Side-chain replacements in a minibinder for a phage terminase

The target is the phage terminase large subunit N-terminal domain-containing protein.

Target sequence: MTSTLTSKPTLNPALRSFWTMRARNKVLYGGRSSSKSWDAAGIAIFLSNKYTLRFCCARQIQNKIEESVYTLLKIQIDRFGLRHRFRILNNKIINRVTGSEFVFYGLWRNIEEIKSLEGIDMLWLEEAHALTEYQWKILEPTIRKEGSECWFIFNPGLVTDFVWRNFVVDPPEGTLIRKINYDENPFLSDTMLKVIDAARRRDPDGFKHVYEGVPESDDDAAIRLAP

Starting binder: MKSLEEFPDEFVDFYEKVEKILDSFDEKQEKGEKVDKELIKITLKALKEKADGFLKEFKEYLDEDKEITEFIKIMIHDIYQQIRAEKLDFGID

Structure prediction before any mutation:
């Protein structure tokens, strides 16, 4: 891919194969400032403008739609010059040409509403490190359409987290996993590069967790809950 | 004290406040706006103290309800990790 003086990449080239390959589970994890959610929103708008797809976008806690990827999707629609093809409603986003649809839910309070949804092509789990085993046992059978995908987008928390253990350390068959950090993010501003560089010098061990996508052990966690 | 139903709702409300406050600091930094480092330090201290209160309360429920326990355990660790990340980004001890 050749760049020009006035262009930046539409999507992160480092993730091209990750987004174009088909897999039942797609796991994209890494540290802060890695562009994971930005790039996921970009590819989601691109796909929704090409195919008829229904996205269920979920995160653990969401009282207002603006706390979800809804804001990122609006930005990507504008960035691609596609405002005229989308209808942006208070509770969903619809591509008026393809019929693609984005719906948004919080798992803690609204998982029963997700169970009633049909025809989901993409389950997009934002901040997926927080997904519990109980929630996954409800969600997995709900996403049953042929060719559907479950996207796990997150910064790792603890080595003991359900998602870490079961989708990174010992993933199910049909899982595609990609780790990505700030050093592969072509969209970083100079301001953020300076913040990141200072953070690395200030606390190299904390930097591994925050910016390099290394989960913490129970022994290294900021607070311990264990006996 | 609180019922098992009341505690998770109060915690979730607190969690959202933490996210909103920290997002506001992050947004200013990304835009290159001046930040009041002492205000951030005082704010993070207050958030940590409130999180400590929730942690103390949570330990009364540990092992009583595995769904609530798993949820709160993950989310309360997440709060502490977010506070640590803010301290790292803003150079706060």
């Amino acid at each position: 891919m050749t760049s020009t003086l006035t262009s930046k990449p539409t999507l992160n080239p480092a993730l091209r194969s990750f987004w174009t390959m088909r897999a039942r589970n797609k796991v994209l994890y890494g540290g802060r400032s890695s562009s994971k959610s930005w790039d996921a929103a970009g590819i989601a708008i691109f796909l929704s403008n090409k195919y008829t797809l229904r996205f269920c976008c979920a995160r653990q806690i969401q009282n207002k739609i603006e706390e979800s990827v809804y804001t990122l999707l609006k930005i990507q629609i504008d960035r691609f010059g596609l405002r005229h093809r989308f209808r942006i409603l208070n509770n969903k986003i619809i591509n008026r040409v393809t019929g693609s649809e984005f719906v948004f839910y919080g798992l803690w309070r609204n998982i029963e509403e997700i169970k009633s949804l049909e025809g989901i092509d993409m389950l997009w789990l934002e901040e997926a490190h927080a997904l519990t085993e109980y929630q996954w046992k409800i969600l997995e059978p709900t996403i049953r359409k042929e060719g559907s995908e479950c996207w796990f987008i997150f910064n790792p928390g603890l080595v003991t987290d359900f998602v870490w253990r079961n989708f990174v350390v010992d993933p199910p068959e049909g899982t595609l996993i990609r780790k990505i950090n700030y050093d592969e993010n072509p969209f970083l501003s100079d301001t953020m590069l300076k913040v990141i560089d200072a953070a690395r010098r200030r606390d190299p061990d904390g930097f591994k967790h925050v910016y390099e996508g290394v989960p913490e052990s129970d022994d290294d966690a900021a607070i311990r809950l264990a006996p | 004290m609180k019922s098992l139903e009341e505690f998770p709702d109060e915690f979730v409300d607190f969690y959202e406040k933490v996210e909103k406050i920290l997002d506001s600091f992050d947004e200013k930094q990304e835009k290159g706006e001046k930040v009041d480092k002492e205000l951030i330090k005082i704010t993070l201290k207050a958030l940590k103290e409130k999180a400590d209160g929730f942690l103390k309360e949570f330990k009364e429920y540990l092992d009583e309800d595995k769904e609530i326990t798993e949820f709160i355990k993950i989310m309360i660790h997440d709060i502490y990790q977010q506070i640590r990340a803010e301290k790292l980004d803003f150079g706060i001890d």

All structures and binding outcomes here are computed predictions, not measurements.

1. What happens if the binder takes P to L at position 8, H to L at 77 and G to Y at 91? The modelled interaction gets much weaker. L8 still meets target W108 and Y91 settles against target R202, but position 77 trades target L158 and I223 for A221, possibly a costly exchange.

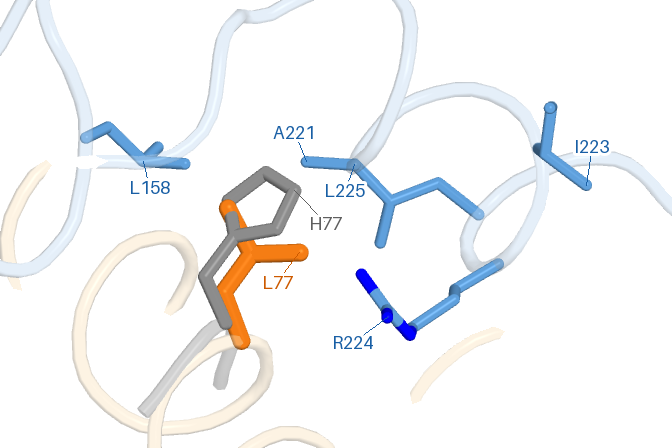
H to L at 77 near target L158, I223 and L225, with the old side chain gray, the new orange and target residues blue. Only one of the repeated predictions is pictured each time, with dashes for its possible hydrogen bonds; the text follows the consensus of the predictions, so the two can differ.

2. How about E to F at position 16, Q to W at 81 and R to G at 84? This mutant is predicted to be severely damaging. F16 loses the hydrogen bonds to target N63, W81 leaves target G157, H209 and E216 for V210, and glycine cannot keep the salt bridge to target E216. Any of these losses could matter.

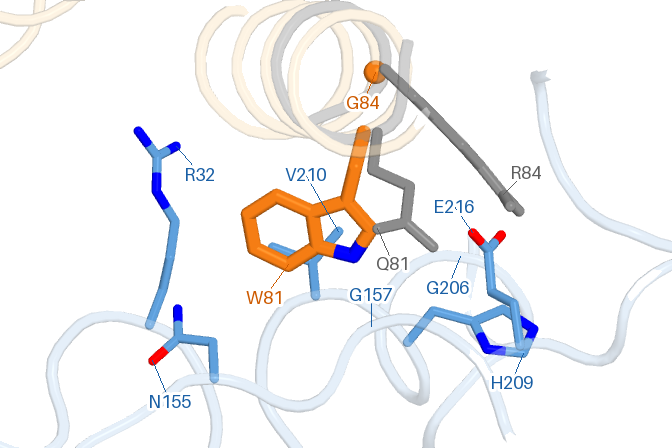
Q to W at 81 and R to G at 84, with target G157, V210 and E216.

3. What follows from E to Y at position 16, F to M at 58 and E to F at 70? Predicted binding falls sharply. Y16 lies against target K64 instead of I61 and N63, and F70 cannot hydrogen-bond to the backbone of target E133. Position 58 has no stable contact either way, so the new rings are likelier causes.

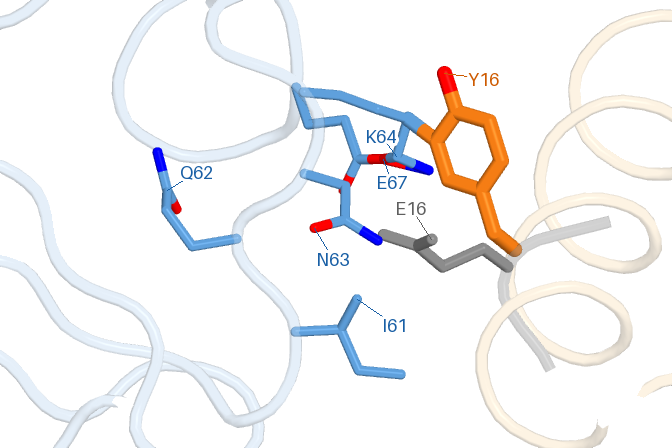
E to Y at 16, with target I61, N63 and K64.

4. Suppose we take E to N at position 30, E to M at 67 and F to Y at 71? The modelled interaction becomes far weaker. N30 only grazes target M192, while M67 stays against target Y134. Y71 exchanges target I61 for T132, suggesting that the added hydroxyl shifts the ring off a hydrophobic partner.

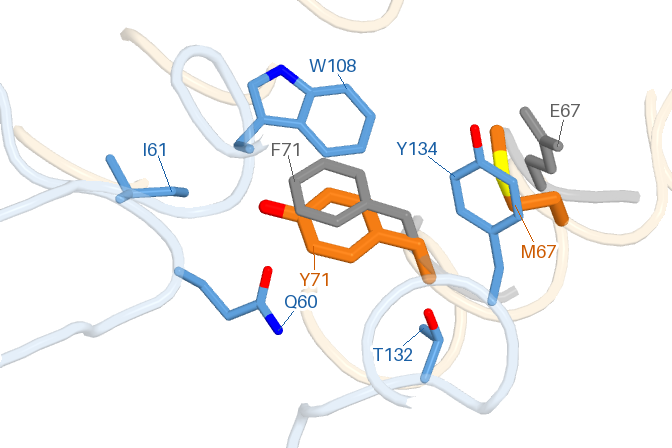
F to Y at 71 and E to M at 67, with target I61, W108 and Y134.

5. Do Q to R at position 29, K to W at 59 and F to I at 71 help or hurt? They are predicted to be damaging. R29 leaves target V195 and brings positive charge near target R32. W59 finds target A226, but I71, like tyrosine, loses target I61. Repulsion and poorer packing may both contribute.

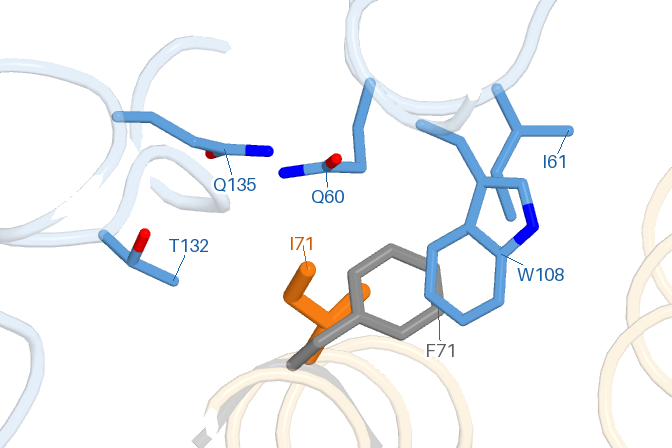
F to I at 71, with target I61, W108 and T132.

6. What of D to V at position 9, E to N at 16 and F to Y at 71? Computed binding is much weaker. V9 gives up the salt bridge to target R109, and N16 touches target N63 without hydrogen bonding. Y71 gains a hydrogen bond to target Q135, but both it and N16 lose target I61.

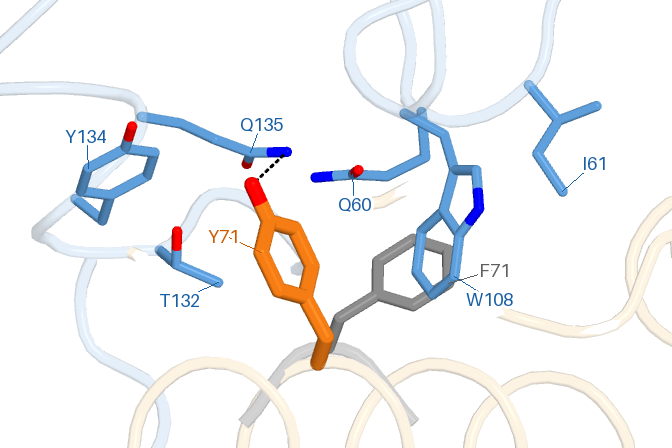
F to Y at 71, with target I61, W108 and Q135.

7. How does the binder fare with D to S at position 9, D to H at 26 and E to A at 86? The modelled interaction gets weaker. Position 26 hardly meets the target in either form, but the other replacements remove salt bridges to target R109 and R32. Those arginines appear to favor acidic partners.

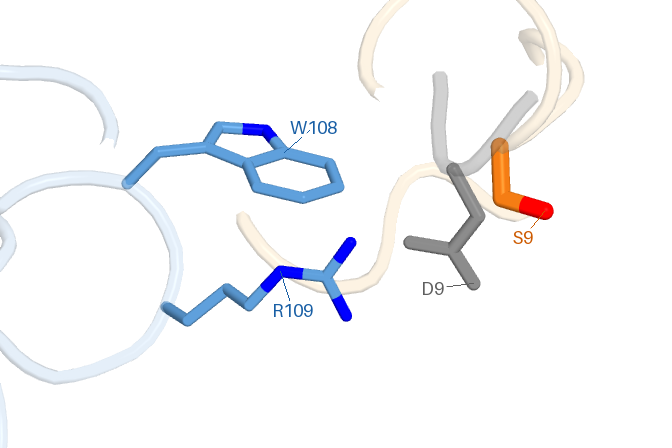
D to S at 9, with target W108 and R109.

8. What would you expect from H to K at position 77, Q to L at 81 and R to K at 84? The modelled interaction gets stronger, and this mutant becomes the parent sequence. K77 keeps target L158, I223 and L225 and adds a salt bridge to D218, as suits a long chain with a charged tip. L81 gives up hydrogen bonds but nestles against target G157, L158 and E216, while K84 preserves the bridge to that glutamate. No single replacement can be credited.

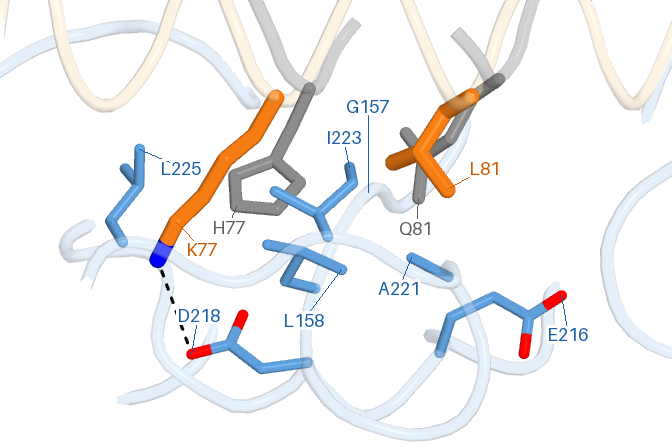
Q to L at 81 and H to K at 77, with target L158, E216 and D218.

9. Where do E to D at position 70, F to L at 71 and E to H at 86 lead? Predicted binding drops below that of the new parent sequence. The shorter D70 scarcely reaches target T132, L71 loses target Q60 and I61, and H86 offers target R32 a hydrogen bond in place of a salt bridge.

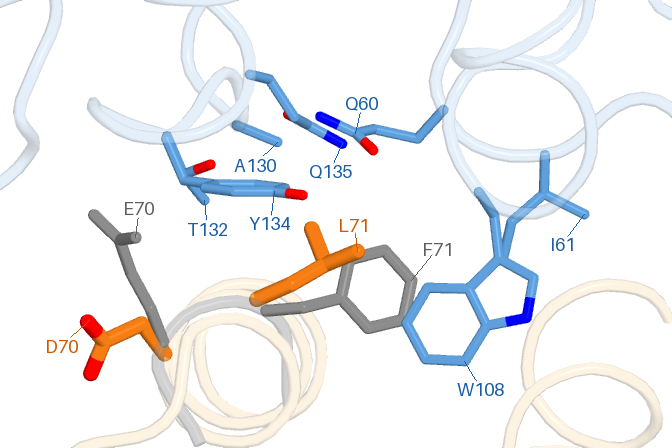
F to L at 71 and E to D at 70, with target Q60, I61 and T132.

10. And V to M at position 12, E to Y at 67 and L to G at 88? The combination is predicted to be very damaging. M12 and Y67 keep their neighbors, although the hydrogen bond to target Y134 disappears. G88 retains the backbone hydrogen bond to target R202 but leaves A199, D203, V210 and Y211 uncovered, probably sacrificing hydrophobic burial.

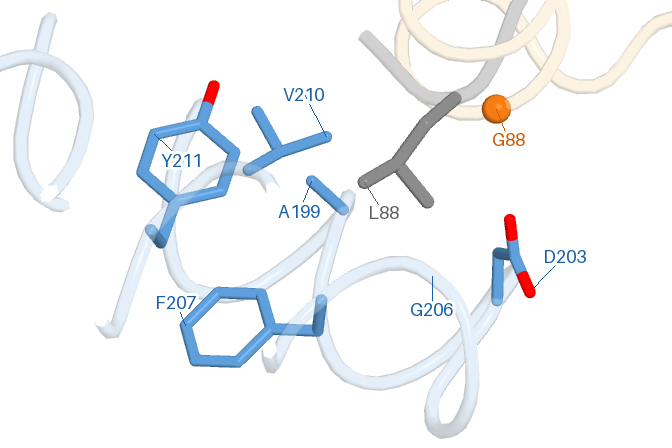
L to G at 88, with target A199, V210 and Y211.

11. What comes of K to W at position 77, L to D at 88 and D to Q at 89? The modelled interaction weakens greatly. W77 and Q89 lose the salt bridges to target D218 and R32, respectively. D88 abandons leucine's packing and puts negative charge beside target D203, which likely repels it.

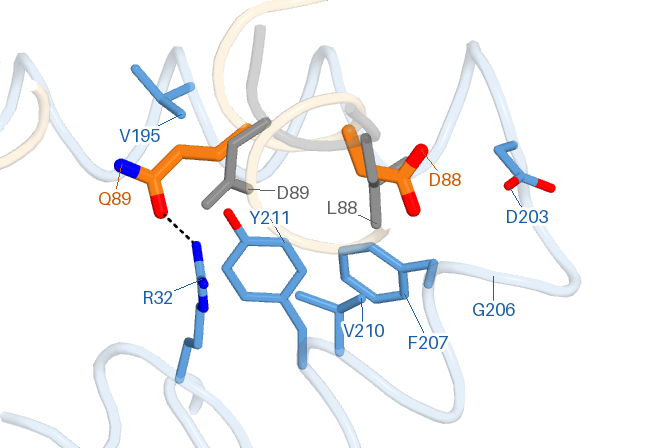
L to D at 88 and D to Q at 89, with target R32, D203 and Y211.

12. How does the interface respond to V to F at position 12, M to F at 75 and L to F at 88? Binding is predicted to be far weaker. F12 adds target R109, F88 adds target G206 and F207, and F75 swaps target I61 for W108. These contacts do not readily explain the drop, though binder E16 and E70 lose hydrogen bonds to the target backbone, hinting at a disturbed fit.

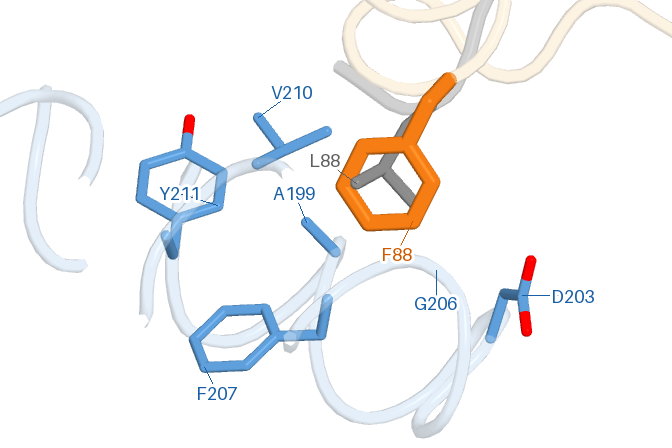
L to F at 88, with target G206, F207 and Y211.

13. What if the replacements are E to V at position 67, E to Q at 70 and D to Y at 78? They are predicted to be highly damaging. In the parent sequence these acids hydrogen-bond to target Y134, the E133 backbone and H129, respectively. The mutant cannot be placed reliably on the target, so its contacts are unknown.

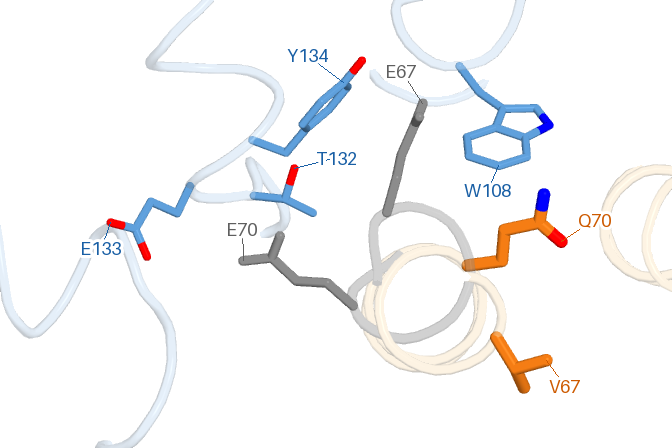
E to Q at 70 and E to V at 67, overlaid on the parent's pose, with target T132, E133 and Y134.

14. Which way do P to D at position 8, Q to L at 29 and I to V at 74 take us? They are predicted to be advantageous, and all three enter the parent sequence. Where proline only brushed target W108, D8 rests against it, forms a hydrogen bond with it and makes a salt bridge to target R109. L29 and V74 keep target V195 and A130, respectively. The aspartate is a plausible source of the gain, but is not tested alone.

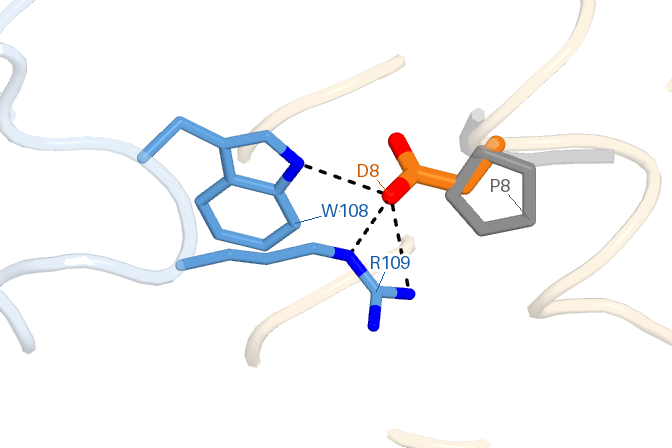
P to D at 8, with target W108 and R109.

15. What results from K to G at position 77, Y to E at 80 and L to Q at 88? The modelled interaction is much weaker. G77 loses target L158 and D218, while E80 picks up target A222. Q88 hydrogen-bonds to the backbone of target A199 and D203 but loses Y211, and the new bonds apparently cannot offset the losses.

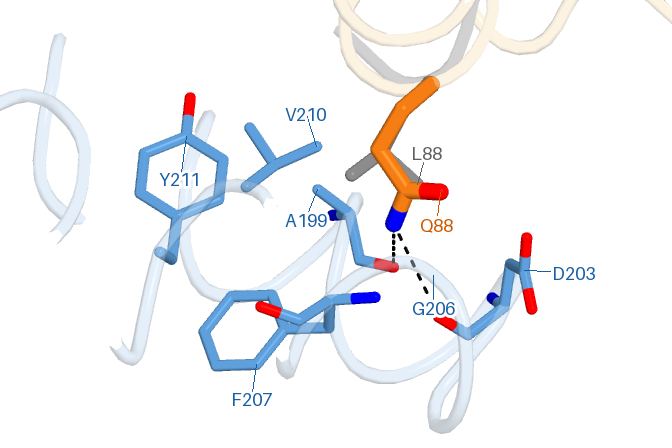
L to Q at 88, with target A199, D203 and Y211.

The best design is mutant 14, which carries D8, L29, V74, K77, L81 and K84: MKSLEEFDDEFVDFYEKVEKILDSFDEKLEKGEKVDKELIKITLKALKEKADGFLKEFKEYLDEDKEITEFIKVMIKDIYLQIKAEKLDFGID

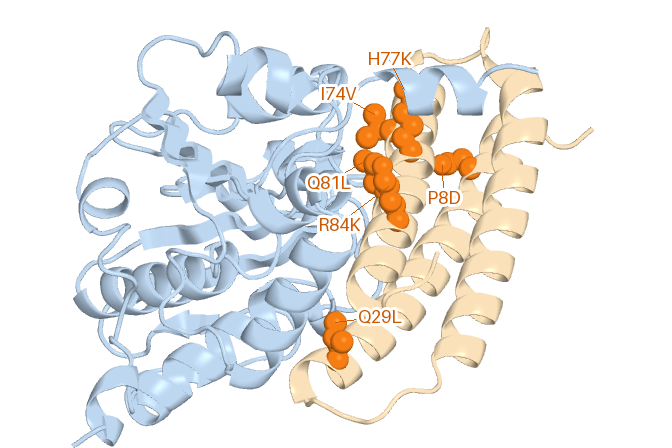
The final complex, with the target pale blue, the binder pale orange and side chains that differ from the start as orange spheres.

What, then, does this target want? The predictions favor hydrophobic packing flanked by complementary charges, mainly along the binder's first and third helices. On the third, they favor phenylalanine at 71 against target Q60, I61 and W108, leucine at 81 against target G157 and L158, and leucine at 88 against target A199, V210 and Y211. Lysines at 77 and 84 pair with target D218 and E216, acids at 86 and 89 pair with target R32, and aspartate at 78 hydrogen-bonds to target H129. On the first helix, they favor aspartate at 8 beside target W108 and R109, and glutamate at 16 against target I61 and N63.

Because the replacements come in groups, each preference is an inference. The predictions argue against removing acids that face target arginines, placing like charges together at binder positions 29 or 88, moving position 71 off target I61, or putting rings at 16, 81 or 88. At 88, mutants with smaller, larger, polar and charged residues all trail those with leucine.